# Refining a nanobody against a DUF1566 protein

The target is a DUF1566 domain-containing protein from Comamonadaceae.

Target sequence: MKVHPNTLPAVLPAFGSVIAGQGGMLAAILRGPIVDGIEQPPFALLVSDATEGEFEDIAWGEYGKDVPGTSSRTDGKANTEAMALTNCPAALRVRELVIDGHSDWYLPSLGELNSAAANVPELFSTEDYYWTSTQHSRLTAFVQDFEDGNSTWGDKGGERRVRAFRRTPLDALTT

Starting nanobody, numbered sequentially along its chain: EVQLVESGGGLVQAGGSLRLSCVASGIPFLSYFMAWYRQPPGNERDWVATIDKKQTNYADSVKGRFTVSRDNAKNTLYLQMNSLEPEDTATYYCWDPQREIWGQGTLVTVSS

Predicted structure:
């Protein structure tokens, strides 16, 4: 009999609900990445509580500098690791967090933050744009607006909000 | 064709003020994101200020002295520069990050 690693749990928590012991709230369920031609299991995307994991007035990175390895629209963890190698403030700020014993926080990709905007827009401020970890050019990076749900690219010279996310296996949602 | 044309540069004494304008043509209105940059002589282009529909942001070196604003009816971006210092000497550029276009620049020279 085959184990079903891509099977969703029979009962999922509501989007926006606190996931006990995991440091945040359920923002999305996302497809696993394809690794060597094999789709990995789906995972839960968790958003940190704003009081612990949201910061204002953060630069994305150094103005005018291309940051290699930050073009993924779906893999914010990989983008954040690449940003941290070049000391991008937005990545360093979220990477230093320890919330509920977890230290694997990262800056979401464009696609990850879009998913949160679709599912849990009420958990975010409408006062400012949020940075994603997805670079658009050496001068610009993608941002998410929660007032109207639009995403676009903004000038890296600006300072914007960042919100920490993490991933967890789906079985952590039911334990 | 979309063009950005800056004006209002010139020579000014330290402590003085200038107001730069950037007029956009070929579009019905300015992009939501607009920015000012400057290139000091012999240096790379540095960020000065950004305006979007929610807020304005400034480089630390100009905060409190410079104000970015816009008039959408005239398709014009402004930079009000007060308390100018010799270190503010640069060519000032208007930047539309979404269309990825620069203006041609306007020179500001601040004498001591």

All structures and effects on binding described here are computed predictions, not laboratory measurements.

## CDR2 and the target's charged residues

What does D52→W/K53→N do in the nanobody's CDR2 loop? It is predicted to weaken binding sharply. Originally, D52 rests against target Y129 and forms a salt bridge with target R160, while K53 pairs with target D145 and D148. The variant cannot be placed reliably, plausibly because neutral side chains cannot supply those pairings.

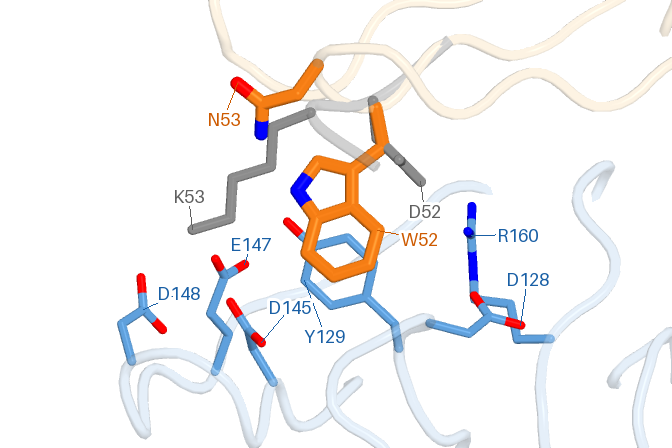
D52→W/K53→N is overlaid on the earlier pose near target Y129, D145, D148 and R160, with old side chains gray, new ones orange and target residues blue. Dashes in these pictures mark polar contacts in a single prediction; some don't hold up in repeat predictions, and the text doesn't count them.

How does the nanobody fare with K54→I/N57→L? Predicted binding is far weaker than at the start, and the pose becomes uncertain. Binder N57 had touched target G158, while K54 had hydrogen-bonded to the target's T126 backbone and paired with its D145 and E147. Isoleucine can do neither.

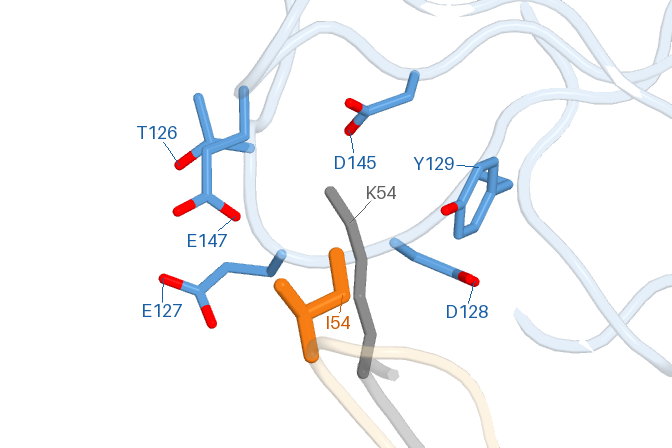
K54→I is shown beside target T126, D145 and E147.

What about K53→M/K54→R? This pair is also predicted to weaken binding greatly. Arginine retains the charge facing target D145 and E147, but methionine removes the one facing D145 and D148. With no dependable pose and two simultaneous replacements, the cause remains unresolved.

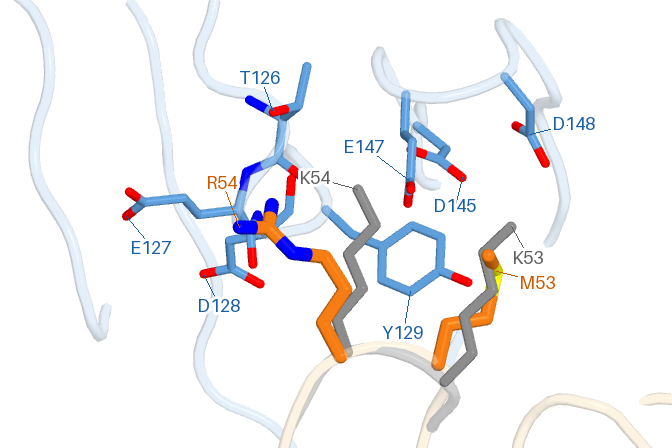
K53→M/K54→R is overlaid on the earlier pose near target D145, E147 and D148.

## The edges of the interface

What follows from E100→R in CDR3? It is predicted to weaken binding severely, so the starting design stays. Binder E100 only grazes target H136 and S137, and the variant has no reliable placement. Such light contacts do not explain why reversing the charge costs so much.

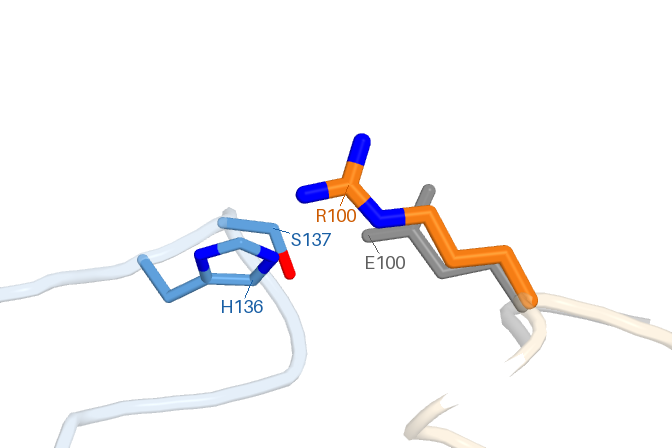
E100→R is overlaid on the earlier pose beside target H136 and S137.

And Q55→K in CDR2? This replacement is predicted to strengthen binding and becomes part of the best design so far. Glutamine only brushed target D128, E159 and R160. Lysine forms salt bridges with target D57 and D128 and a hydrogen bond to the E159 backbone, suggesting that a positive charge suits this acidic spot.

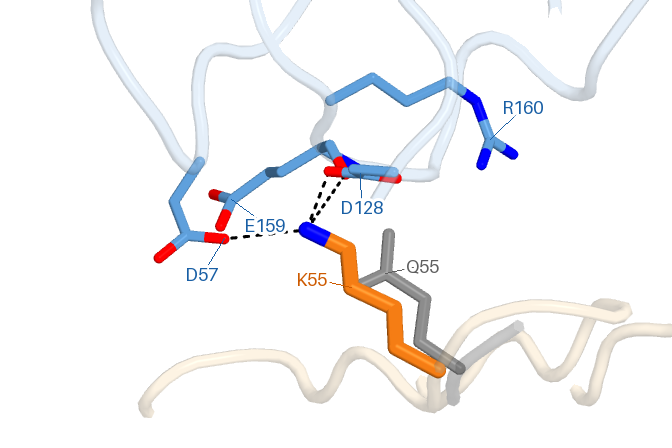
Q55→K is shown among target D57, D128, E159 and R160.

## CDR2 and CDR3 across the target's strands and loops

With K55 in place, what does D52→W/K53→S do? It is predicted to weaken binding greatly, leaving no trustworthy pose. The binder again gives up its charged partners for target R160, D145 and D148. Tryptophan's bulk may contribute, but this round does not isolate it.

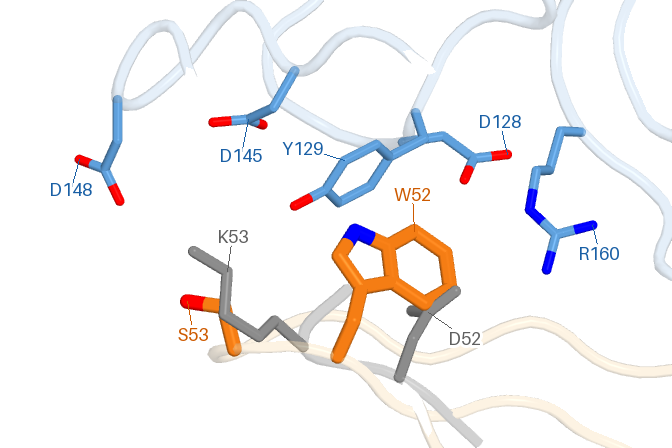
D52→W/K53→S is shown near target Y129, D145, D148 and R160.

How does T50→Q/P97→R compare? Modelled binding is much weaker. In CDR2, T50 had lightly touched target D155, G158 and R160, while P97 in CDR3 skimmed target T140, W153 and D155. The longer side chains may not fit, though the pose is too uncertain to tell.

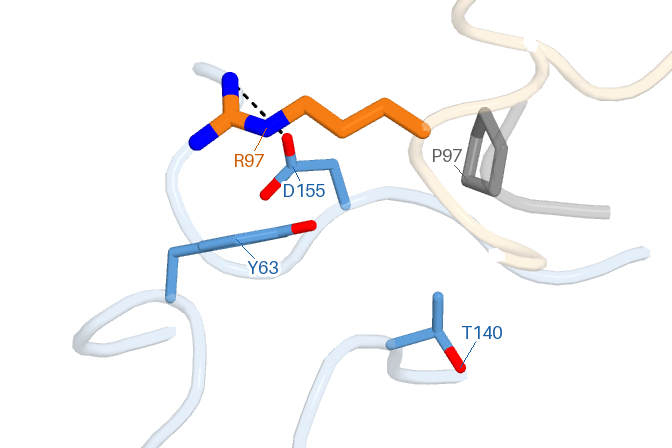
P97→R is shown with target Y63, T140 and D155.

What comes of D52→Y/Q98→R? The pair is predicted to weaken binding sharply, and no clear pose emerges. Tyrosine cannot reproduce D52's salt bridge with target R160, and arginine may disturb the hydrogen bond that Q98 made to target T152.

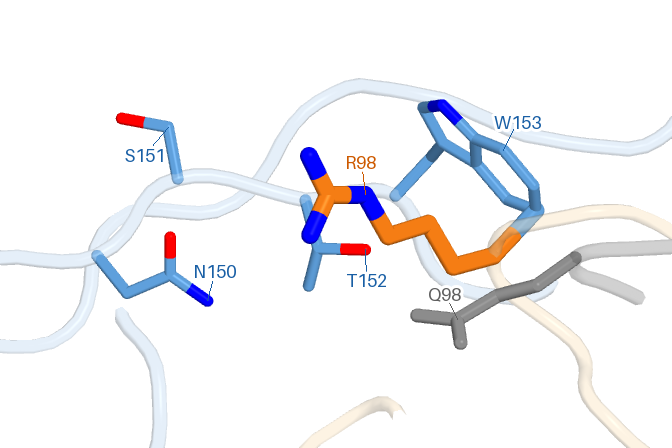
Q98→R is shown beside target T152 and W153.

What happens with T50→H/K54→R? Predicted binding weakens greatly. Histidine lies against target G158, which threonine only grazed, and arginine keeps lysine's links to target T126, D145 and E147. Elsewhere, binder F33 gains contact with target V143 and W153, while binder K55 loses its hydrogen bond to target E159. These modest shifts do not explain so large a loss.

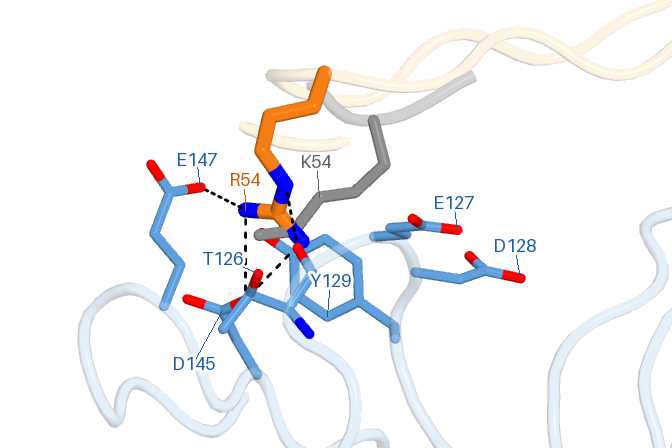
K54→R is shown near target T126, D145 and E147.

How does Q98→H/E100→N perform in CDR3? It is predicted to weaken binding. Histidine preserves the hydrogen bond to target T152 and adds contact with W153, while asparagine loses E100's faint touch on target H136. The contacts offer no clear reason, although both rounds that remove E100's negative charge fare poorly.

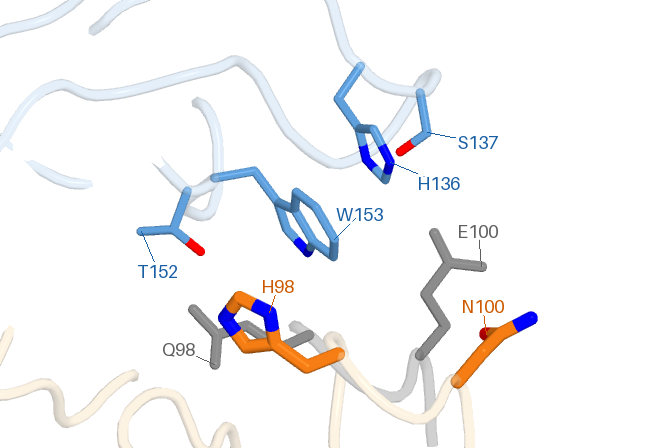
Q98→H/E100→N is shown with target H136, S137, T152 and W153.

What does K54→L do alone? Binding is predicted to weaken, so the best design so far still carries only Q55→K. Leucine continues to lie against target E127, D128 and Y129, but loses the hydrogen bond to the T126 backbone and the salt bridges to D145 and E147. Lysine's charged tip therefore seems to add something that hydrocarbon contact cannot.

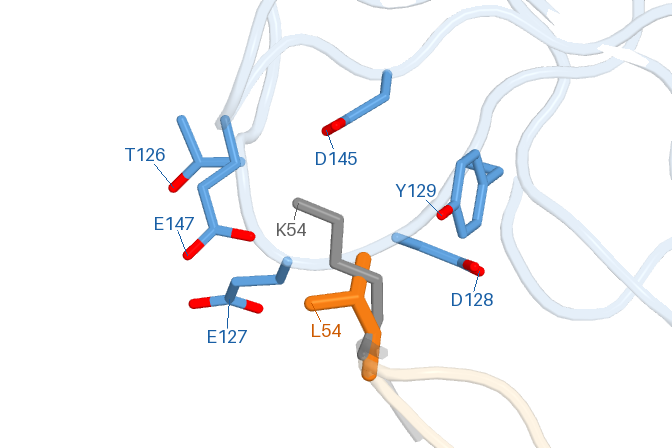
K54→L is shown among target T126, Y129, D145 and E147.

What is the effect of F29→S/P97→I? The pair is predicted to strengthen binding, and both replacements are carried forward. Position 29 in CDR1 has no stable target contact before or after. Isoleucine settles against target G154 and D155, where proline made only glancing contact, so it is the likelier contributor, though untested alone.

The surrounding interface also shifts. Binder R45, W47 and K54 gain contact with target Y63, E159 and T126, respectively. Binder K53 loses its salt bridges to target D145 and D148, and K55 loses its bridge to target D57.

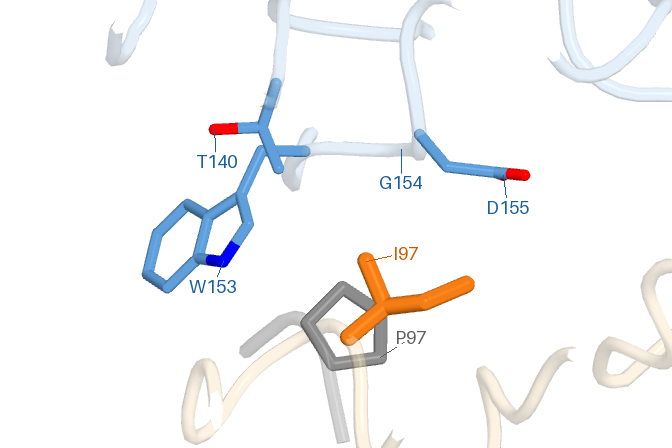
P97→I is shown beside target T140, W153, G154 and D155.

## Around target D128 and Y129

Where does K53→R/K55→Q lead? It is predicted to weaken binding. Binder K53 now only brushes the target, whereas arginine hydrogen-bonds to target Y129 and pairs with D145 and D148. Glutamine, however, trades K55's salt bridge with target D128 for a hydrogen bond. Losing the charge at 55 may outweigh the contacts gained at 53.

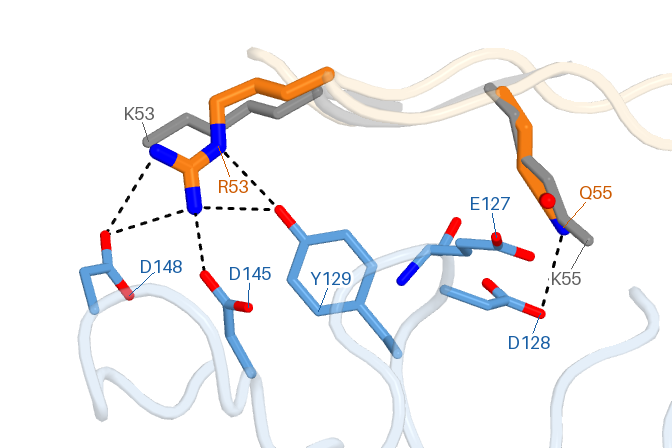
K53→R/K55→Q is shown near target D128, Y129, D145 and D148.

And K55→R/N57→S? Predicted binding strengthens, and both replacements join the best design so far. Arginine keeps the salt bridge to target D128 and restores the one to target D57, perhaps because its broad charged group spans the two. Serine only skims target E159, giving up asparagine's hydrogen bond to its backbone. The gain belongs to the pair, since neither is tried separately.

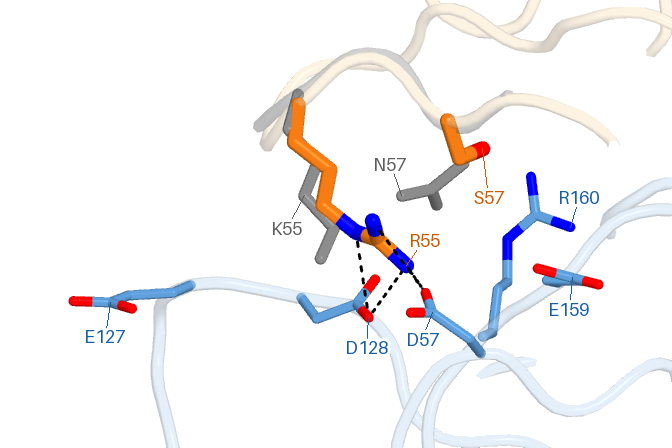
K55→R/N57→S is shown with target D57, D128 and E159.

How does F33→I/D52→F fare? It is predicted to weaken binding severely. In CDR1, F33 covered target Y129, V143, T152, G154 and R160, whereas isoleucine scarcely reaches W153 and R160. Phenylalanine at 52 still meets target Y129 but cannot form the R160 salt bridge. Binder K54 also loses its T126 hydrogen bond and its contact with target E127 and D128, suggesting that the disturbance spreads.

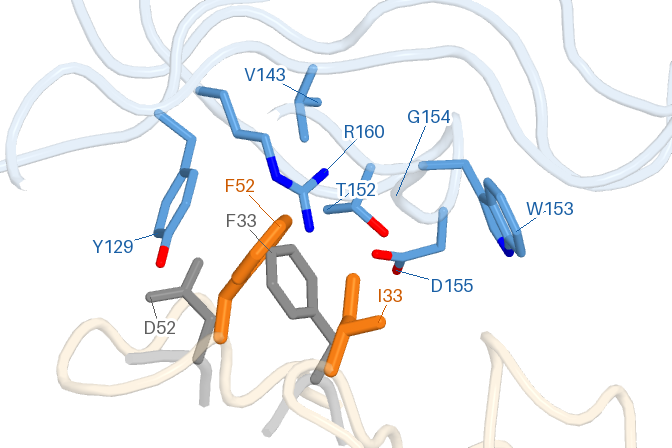
F33→I/D52→F is shown among target Y129, V143, W153 and R160.

What results from K54→N/R55→I? Modelled binding is far weaker. Asparagine has no lasting target contact, and isoleucine lies against target E127, D128 and Y129. The salt bridges to target D57, D128, D145 and E147 made by the old pair disappear, which probably explains much of the loss. Binder F33 also leaves target R160.

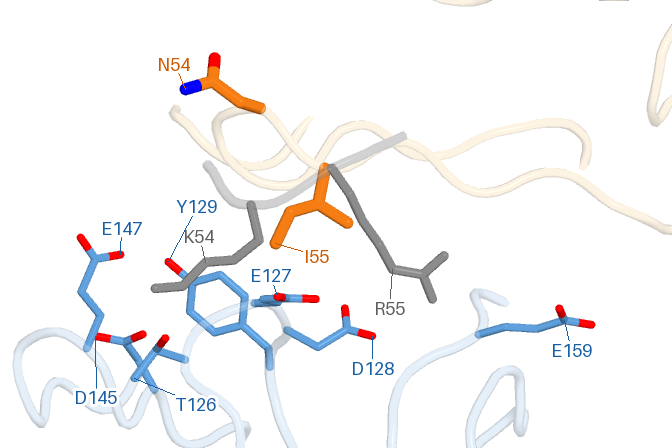
K54→N/R55→I is shown near target E127, D128, Y129, D145 and E147.

What about A35→D/K54→Y? This round is predicted to weaken binding. In CDR1, alanine only grazed target D155, and aspartate now presses a like charge against it. Tyrosine hydrogen-bonds to target D145 but lacks lysine's salt bridges. Either change could be costly, even though, among other shifts, binder K53 regains its bridge to target D145.

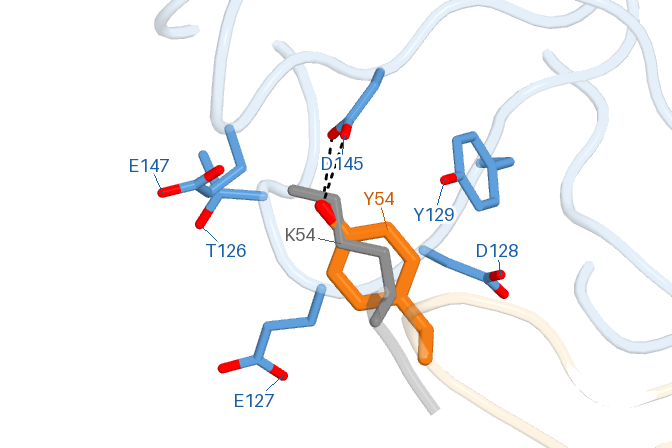
K54→Y is shown beside target D128, Y129, D145 and E147.

What does R55→N do by itself? It is predicted to weaken binding, so R55 stays. A hydrogen bond to the target's E127 backbone replaces the salt bridges to target D57 and D128. Polarity alone appears to be a poor substitute for positive charge here.

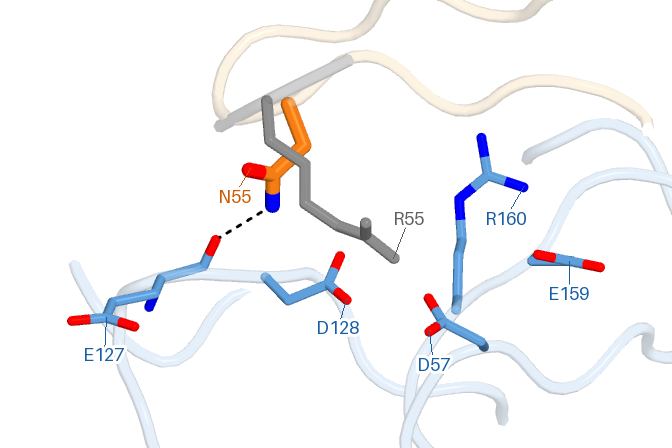
R55→N is shown with target D57, E127 and D128.

## The whole interface

The best design overall carries F29→S/Q55→R/N57→S/P97→I. It is predicted to bind far more strongly than the starting nanobody, with a confidently modelled interface.

Final sequence: EVQLVESGGGLVQAGGSLRLSCVASGIPSLSYFMAWYRQPPGNERDWVATIDKKRTSYADSVKGRFTVSRDNAKNTLYLQMNSLEPEDTATYYCWDIQREIWGQGTLVTVSS

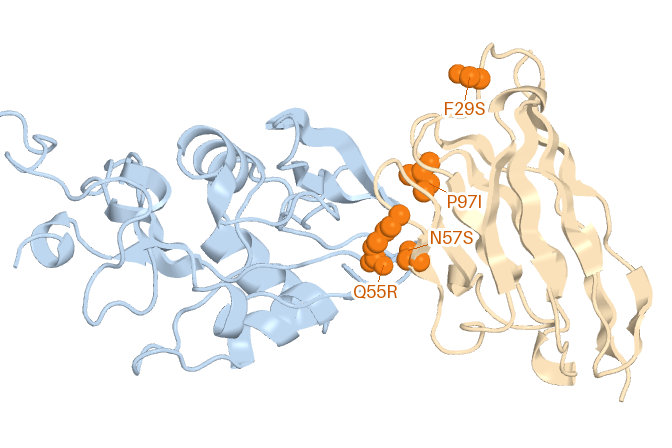
The final complex shows the target in pale blue and the nanobody in pale orange, with side chains that differ from the start as orange spheres.

The predictions favor a CDR2 that complements the target's charges: lysine at 54 for target D145, E147 and the T126 backbone, arginine or lysine at 55 for target D57 and D128, and K53 near target D148. Binder D52 pairs with target R160 despite lying near the like-charged D128. Every variant replacing it fares much worse, though each includes another replacement.

Beside these charges, the predictions favor an aromatic ring at binder position 33 and, in combination with S29, isoleucine at 97 against target G154 and D155. Binder Y37 and T50 hydrogen-bond to target D155, and Q98 to target T152. Binder R45, W47, W95 and W102 add surface contact, though none is varied.

The changes to avoid, by these predictions, are neutral side chains at binder 54 or 55 and arginine at 100. Paired replacements also caution against bulky rings at 52, larger residues at 50, arginine at 54 and an acid facing target D155.